The target is a limonene-1,2-epoxide hydrolase domain-containing protein from Pseudomonadota.

Target sequence: MTYNIQLTREFIAAWEDKNLDKILAMMSENCVYHNIPLPVMEGHDKIREFIAPVLEMSQRIVWDIHYIAEDDANSVFTERTDKFLINEKWVELPVCGIMTFEKGLITHWRDYFDLMTFEDAMKAAHS

Starting minibinder sequence: MTLEELLELGKKIDPNDAEGLDRYYEALVDLIDELQEEGDRYKREGDLERAEAVLEARREAVRVSIGAFVALYKAKKNQ

Co-folded model of the target and the binder:
């Protein structure tokens, strides 16, 4: 298991702990975070604006890693099911993500998922 | 209501008006459902160009609805 794979598991644990400060501390100052169906976010301020309400809305977060691997260019690939407990209902989203590391920090994070699946899960958690 | 009209309406909504944001979110959900049905109809008719344009508008409406959902949550928390 590589060091970047260990960091990726630590990063996911920080999400499950809802630890915003730790999440941001593992990302470089100008980190590019892109949920592919949505607009790109650059830098800690914009990323915090997005992540903070997600953590706050979530009563519990469980991100199940199904597969994890690293290429020869410091990018870690995960296939996950991201689960959020919102309004007493589990929002579950299958995700394939890529995190690129430089000097032990995430510099780029792209998550690929189906937008209609996400919208349907959010709609179900609204009522 | 069209996507363009909902986008203009969204710019005017008071972020502390949870009831207004709830109606806005519901209107977006209704539009998303209407666009899906319209796109499916064009597919059945073989008009794939119009089907694609409609479903692209649906994807944009979904993106907007996510922001509305977050705004509604924030407004409810502050009540």
């Amino acid at each position: 298991m590589t060091y970047n794979i260990q960091l990726t598991r630590e990063f996911i644990a920080a999400w499950e702990d809802k630890n915003l400060d730790k999440i941001l501390a593992m990302m470089s100052e100008n980190c590019v975070y892109h949920n592919i169906p949505l607009p790109v976010m650059e830098g800690h301020d914009k990323i915090r604006e997005f992540i903070a309400p997600v953590l706050e809305m979530s009563q519990r977060i469980v991100w199940d890693i199904h597969y994890i691997a690293e290429d020869d260019a410091n990018s870690v690939f995960t296939e996950r099911t991201d689960k959020f407990l919102i309004n007493e209902k589990w929002v579950e989203l299958p995700v394939c993500g890529i995190m690129t590391f430089e000097k032990g920090l995430i510099t780029h994070w792209r998550d690929y998922f189906d937008l209609m699946t996400f919208e349907d899960a959010m709609k179900a958690a609204h009522s | 209501m069209t996507l363009e009209e909902l986008l203009e309406l969204g710019k005017k909504i008071d972020p502390n008006d949870a009831e207004g944001l709830d109606r806005y979110y519901e209107a977006l959900v209704d539009l998303i459902d209407e666009l899906q049905e319209e796109g499916d109809r064009y597919k059945r008719e073989g008009d794939l160009e119009r089907a694609e344009a409609v479903l692209e508008a649906r994807r944009e409406a979904v993106r907007v609805s996510i922001g509305a959902f977050v705004a509604l949550y924030k407004a409810k928390k502050n009540q």

All structures and binding outcomes here are computed predictions, and none has been measured.

## Candidate 1: R59K

Arg59, on binder helix 3, only grazes target Leu115. Against the baseline, initially the starting design, R59K likely ties on predicted binding. Lysine keeps both the positive charge and the marginal contact. The mutation is not kept.

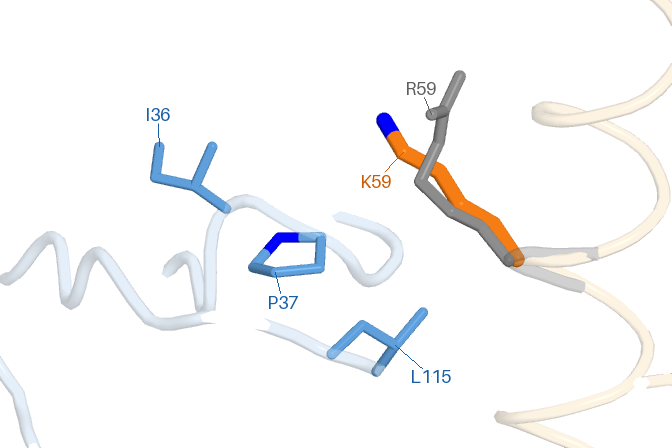
R59K near target Ile36, Pro37 and Leu115, with the old binder overlaid on the new pose (old side chain gray, new orange, target residues blue). Each close-up shows one of several predicted models, with close polar atoms joined by dashes; the description keeps to bonds found in a majority of the models.

## Candidate 2: R58E

Binder Arg58 rests against target Met116. Predicted affinity after R58E stands about level with the baseline, which stays. Glutamate still meets Met116, suggesting that this contact does not depend on charge.

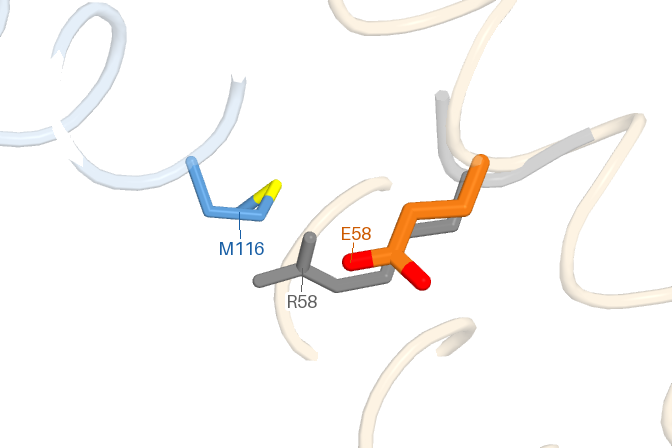
R58E beside target Met116.

## Candidate 3: Y73M

Binder Tyr73 lies against target Glu56 and Met57 and hydrogen-bonds to the Glu56 backbone. With Y73M, modelled binding drops, so tyrosine stays. Methionine retains only the Met57 contact, probably because it lacks the ring and hydroxyl that engage Glu56.

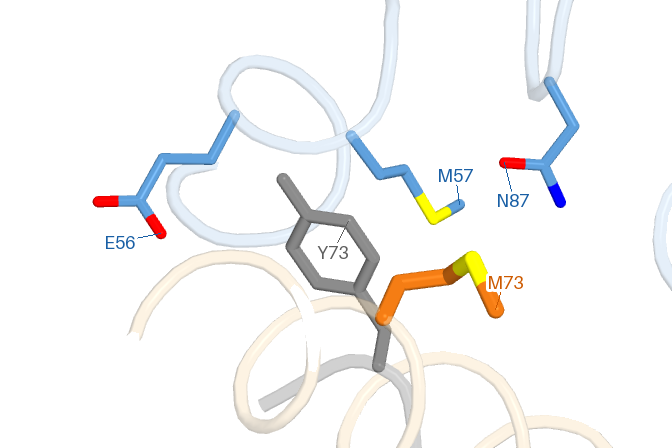
Y73M with target Glu56, Met57 and Asn87.

## Candidate 4: I66E

Ile66, on binder helix 3, contacts target Leu38 and Phe118. Under I66E, predicted affinity moves sharply downward, and the mutation is dropped. The binder can no longer be placed reliably. A likely cause is the cost of burying a charge among hydrophobic side chains.

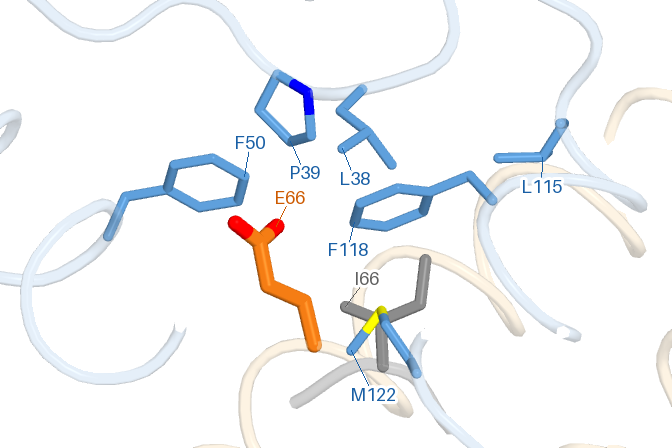
I66E among target Leu38, Phe50, Leu115 and Phe118.

## Candidate 5: V62W

Binder Val62 touches target Leu115 and Glu119. V62W comes out a loser for predicted binding and is discarded. Tryptophan additionally reaches target Leu38 and Phe118, but binder Ile66 loses both, and binder Arg63 loses its hydrogen bond to the target Pro37 backbone. The bulky ring appears to displace its neighbours.

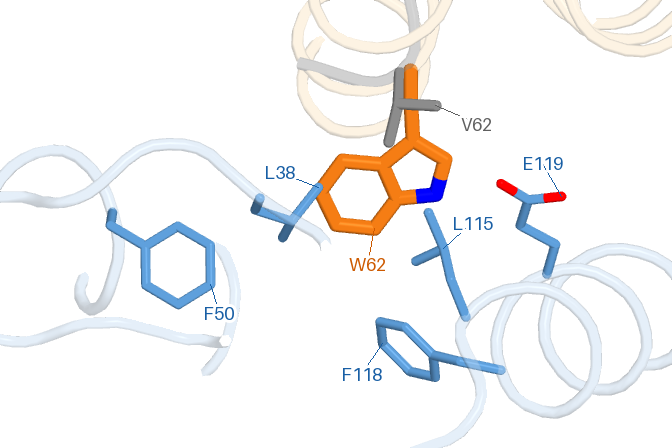
V62W with target Leu38, Leu115, Phe118 and Glu119, the old binder overlaid on the new pose.

## Candidate 6: E26R and R58K

Glu26, on binder helix 2, meets target His126, while binder Arg58 meets target Met116. The E26R and R58K changes seem to hurt predicted binding badly, and neither is kept. No reliable bound arrangement emerges. Since position 58 tolerates even glutamate, the charge reversal at 26 is the likelier cause, though it is not tested alone.

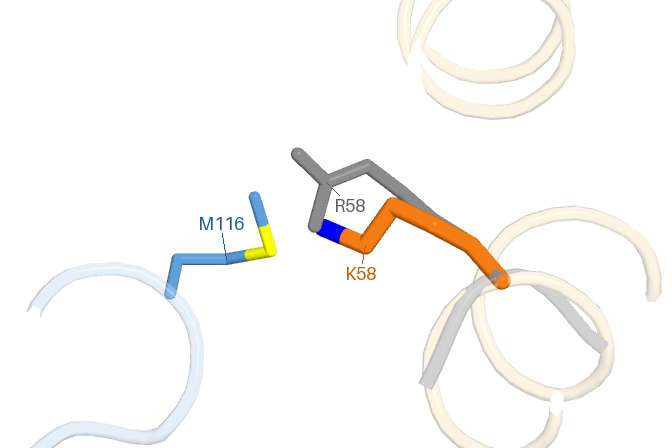
R58K beside target Met116.

## Candidate 7: V70G

Val70, on binder helix 3, sits against target Pro53. Against the baseline, V70G likely wins on predicted binding by a wide margin, and it is carried forward.

Glycine only skims target Pro53, Glu56 and Met57, but contacts shift elsewhere. Binder Arg58 gains a salt bridge to target Glu119, binder Val62 trades Glu119 for target Leu38, and binder Ile66 trades Leu38 for target Phe50. Binder Arg63 gives up its hydrogen bond to target Pro37. Glycine usually costs helix stability, but removing the side chain may let this helix settle better against the target.

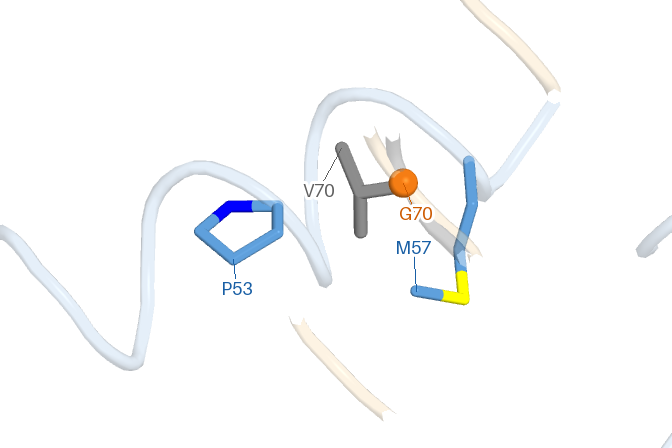
V70G with target Pro53 and Met57, the old binder overlaid on the new pose.

## Candidate 8: F69S

Binder Phe69 now touches target Met57, Ile86, Met122, Ala125 and His126. With F69S, modelled binding holds roughly steady, and the baseline stays. Serine keeps only Met57, so the contacts do not explain the tie.

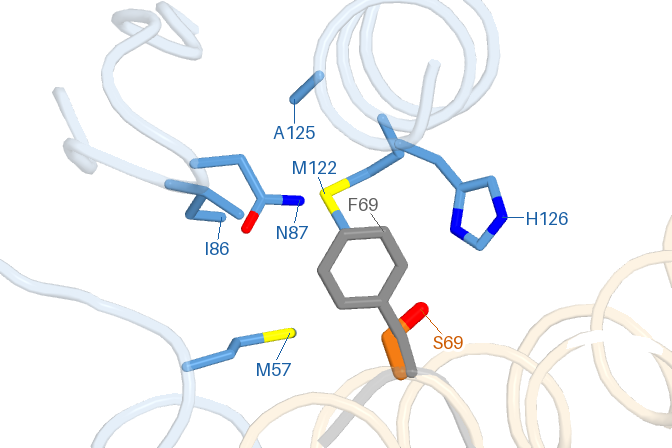
F69S with target Met57, Ile86, Met122, Ala125 and His126.

## Candidate 9: K77R

Binder Lys77, near the end of helix 3, brushes target Glu56. Under K77R, predicted affinity hardly moves, so lysine stays. Arginine forms a salt bridge with Glu56 and a hydrogen bond to its backbone. Competition from water may offset these polar gains.

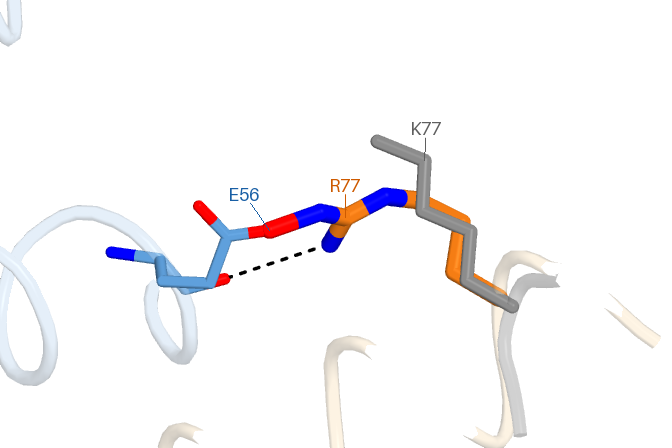
K77R beside target Glu56.

## Candidate 10: E26H and R59Y

Binder Glu26 contacts target His126, and binder Arg59 now leans on target Pro39. The E26H and R59Y pair is a heavy loser for predicted binding and is dropped. Histidine scarcely reaches His126, while tyrosine moves to target Leu115. Either shift could be responsible, although this candidate shares the loss of Glu26 with candidate 6.

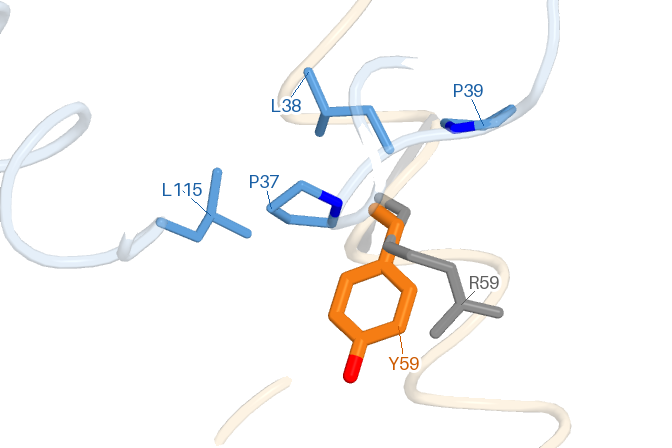
R59Y with target Pro37, Leu38, Pro39 and Leu115.

## Candidate 11: D33Y

Asp33, on binder helix 2, forms a salt bridge with target Lys123. The D33Y change seems to hurt predicted binding and is not kept. Tyrosine touches target Met116, Glu119 and Lys123 and hydrogen-bonds to target Asp120. However, the Lys123 salt bridge disappears, as does the one from binder Arg58 to Glu119. These charge pairs may be worth more than the added packing.

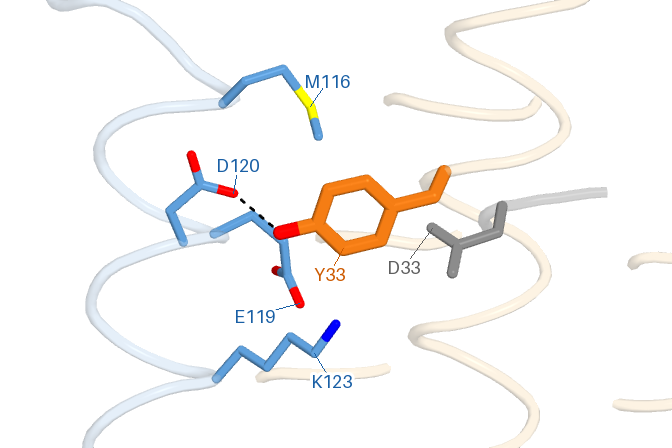
D33Y with target Met116, Glu119, Asp120 and Lys123.

## Candidate 12: V29I and F69P

Binder Val29 touches target Lys123, and binder Phe69 occupies the patch around target Met57, Ile86 and Met122. Against the baseline, V29I with F69P likely loses heavily on predicted binding, and both are discarded. Isoleucine still meets Lys123, but proline retains only target Met57 and His126. Binder Asp22 and Glu26 lose their interactions with His126, and binder Tyr73 its packing against target Glu56. Since serine is tolerated at 69, helix distortion by proline is a plausible cause, though V29I cannot be cleared.

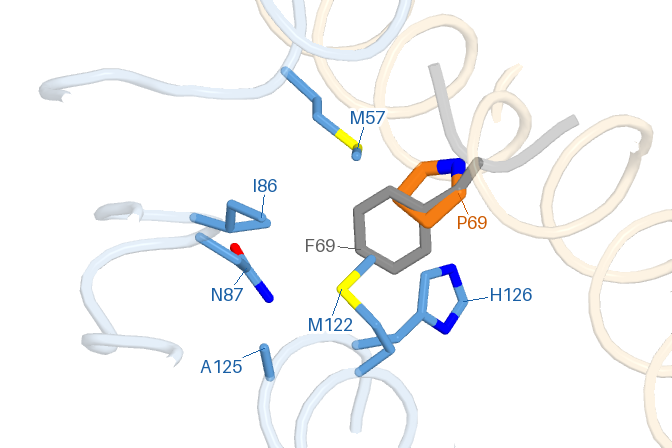
F69P with target Met57, Ile86, Met122 and His126.

## Candidate 13: D22E and V62K

Binder Asp22 hydrogen-bonds to target His126, and binder Val62 contacts target Leu38. Predicted affinity after D22E and V62K stands far below the baseline, which stays. The binder has no dependable placement. Lysine may bring charge into a hydrophobic patch, or the longer glutamate may spoil the hydrogen bond, and the two effects cannot be separated.

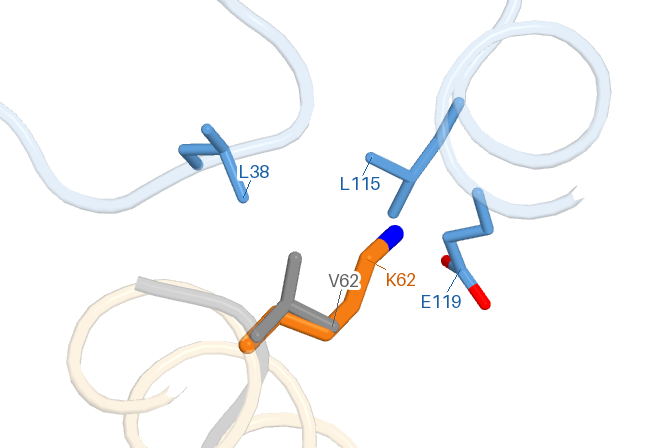
V62K with target Leu38, Leu115 and Glu119, the candidate overlaid on the baseline's pose.

## Candidate 14: R63M

Arg63, on binder helix 3, makes only glancing contact with target Leu38, Pro39 and Phe50. With R63M, modelled binding rises, and the mutation joins V70G in the baseline. Methionine nestles against target Pro39, Met41 and Phe50. Its flexible, uncharged side chain probably suits this nonpolar surface better than arginine does.

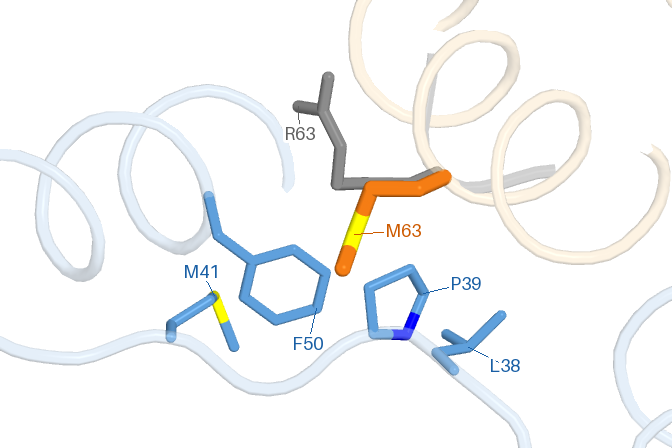
R63M with target Leu38, Pro39, Met41 and Phe50.

## Candidate 15: I32M

Ile32, on binder helix 2, just reaches target Glu119. Under I32M, predicted affinity is essentially unmoved, so isoleucine stays. Methionine makes the same faint contact, consistent with a peripheral position.

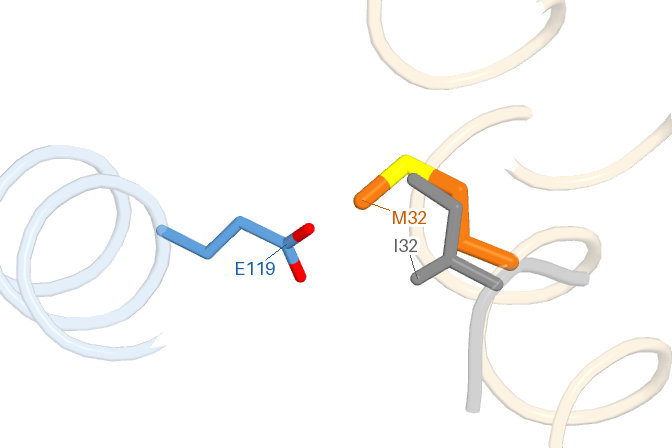
I32M beside target Glu119.

## Candidate 16: R59K and F69Y

Binder Arg59 lies against target Pro37 and Pro39, and binder Phe69 against target Met57, Ile86, Met122, Ala125 and His126. R59K with F69Y is a winner for predicted binding, and both enter the baseline. Lysine keeps the proline contacts. Tyrosine keeps all the ring's partners except Ala125 and adds a hydrogen bond to His126. That bond may explain the gain, given the earlier tie for R59K, but neither mutation is tested alone on this baseline.

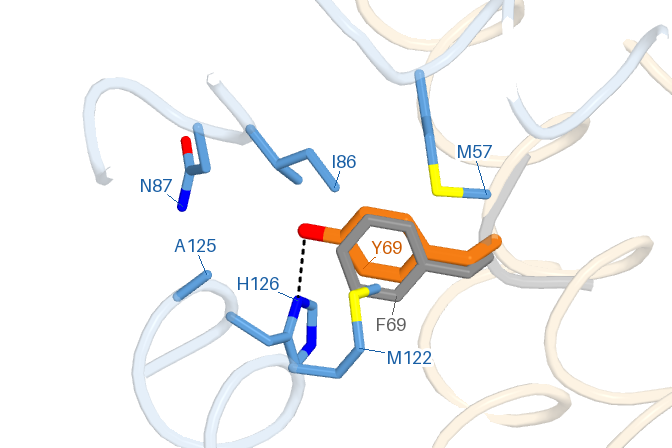
F69Y with target Met57, Ile86, Met122, Ala125 and His126.

## Candidate 17: G39A and K77R

Gly39, on binder helix 2, has no consistent target contact, while binder Lys77 now forms a salt bridge with target Glu56. The G39A and K77R changes seem to do little to predicted binding, and neither is kept. Alanine also finds no lasting partner. Arginine preserves the bridge and adds a hydrogen bond to the Glu56 backbone, apparently of little value.

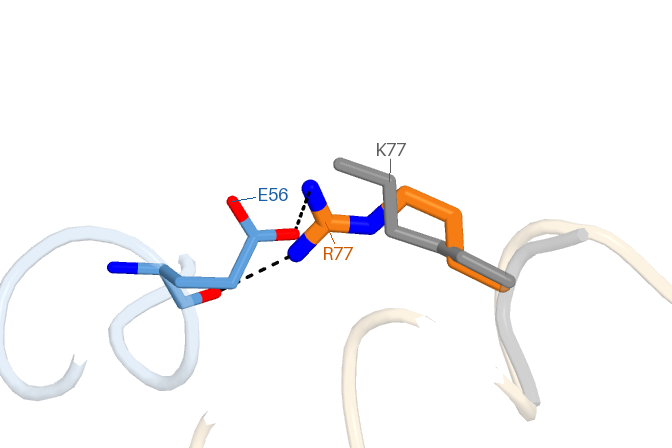
K77R beside target Glu56.

## Candidate 18: K77R

Binder Lys77, paired with target Glu56, is now mutated alone. Against the baseline, K77R likely ties on predicted binding and is not adopted. Arginine makes the same salt bridge, suggesting that either positive side chain serves.

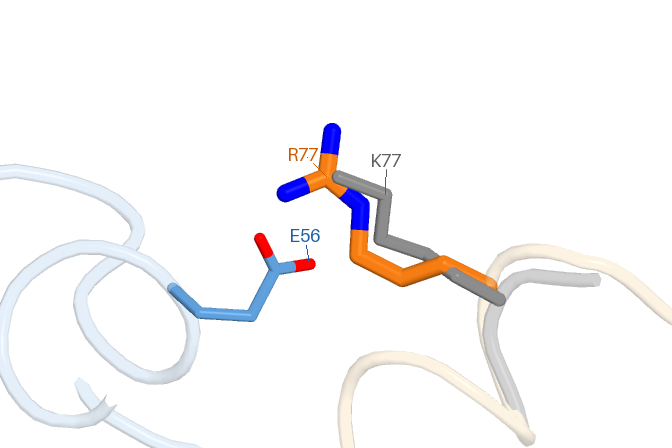
K77R next to target Glu56.

## Resulting design

The best design is candidate 16, which carries R59K, R63M, F69Y and V70G. It is predicted to bind far better than the start, with a confidently modelled interface.

Final sequence: MTLEELLELGKKIDPNDAEGLDRYYEALVDLIDELQEEGDRYKREGDLERAEAVLEARKEAVMVSIGAYGALYKAKKNQ

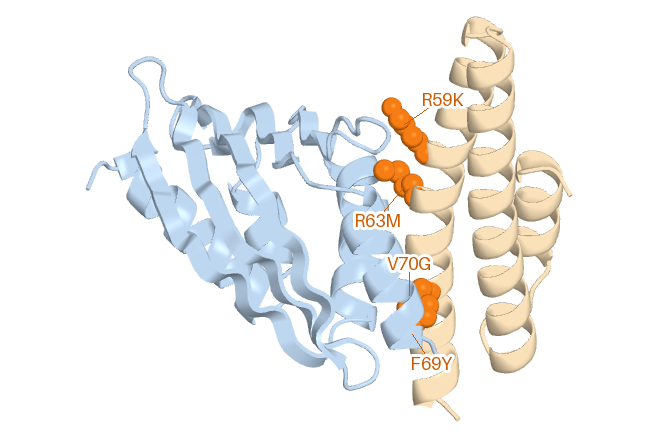
The whole final complex, with the target pale blue, the binder pale orange and side chains that differ from the start as orange spheres.

## What this target wants

The predictions favor a largely nonpolar face on binder helix 3: compact Val62 against target Leu38 and Leu115, flexible Met63 against Pro39, Met41 and Phe50, and Ile66 against Phe50 and Phe118. They strongly prefer glycine to valine at binder position 70, opposite target Pro53, and prefer tyrosine to methionine at 73, beside target Glu56 and Met57. Binder position 69 accommodates a tyrosine that bonds to target His126, although the serine tie suggests that a ring is not essential.

Around this core, they favor keeping the binder's polar partners: Asp22 and Glu26 for target His126, and Asp33 for target Lys123. Lysine and arginine appear interchangeable at binder positions 59 and 77. The predictions argue against a negative charge at 66, great bulk at 62 and trading the Asp33 salt bridge for an aromatic ring. Proline at 69, lysine at 62 and replacing Glu26 also look risky, though that evidence comes only from paired mutations.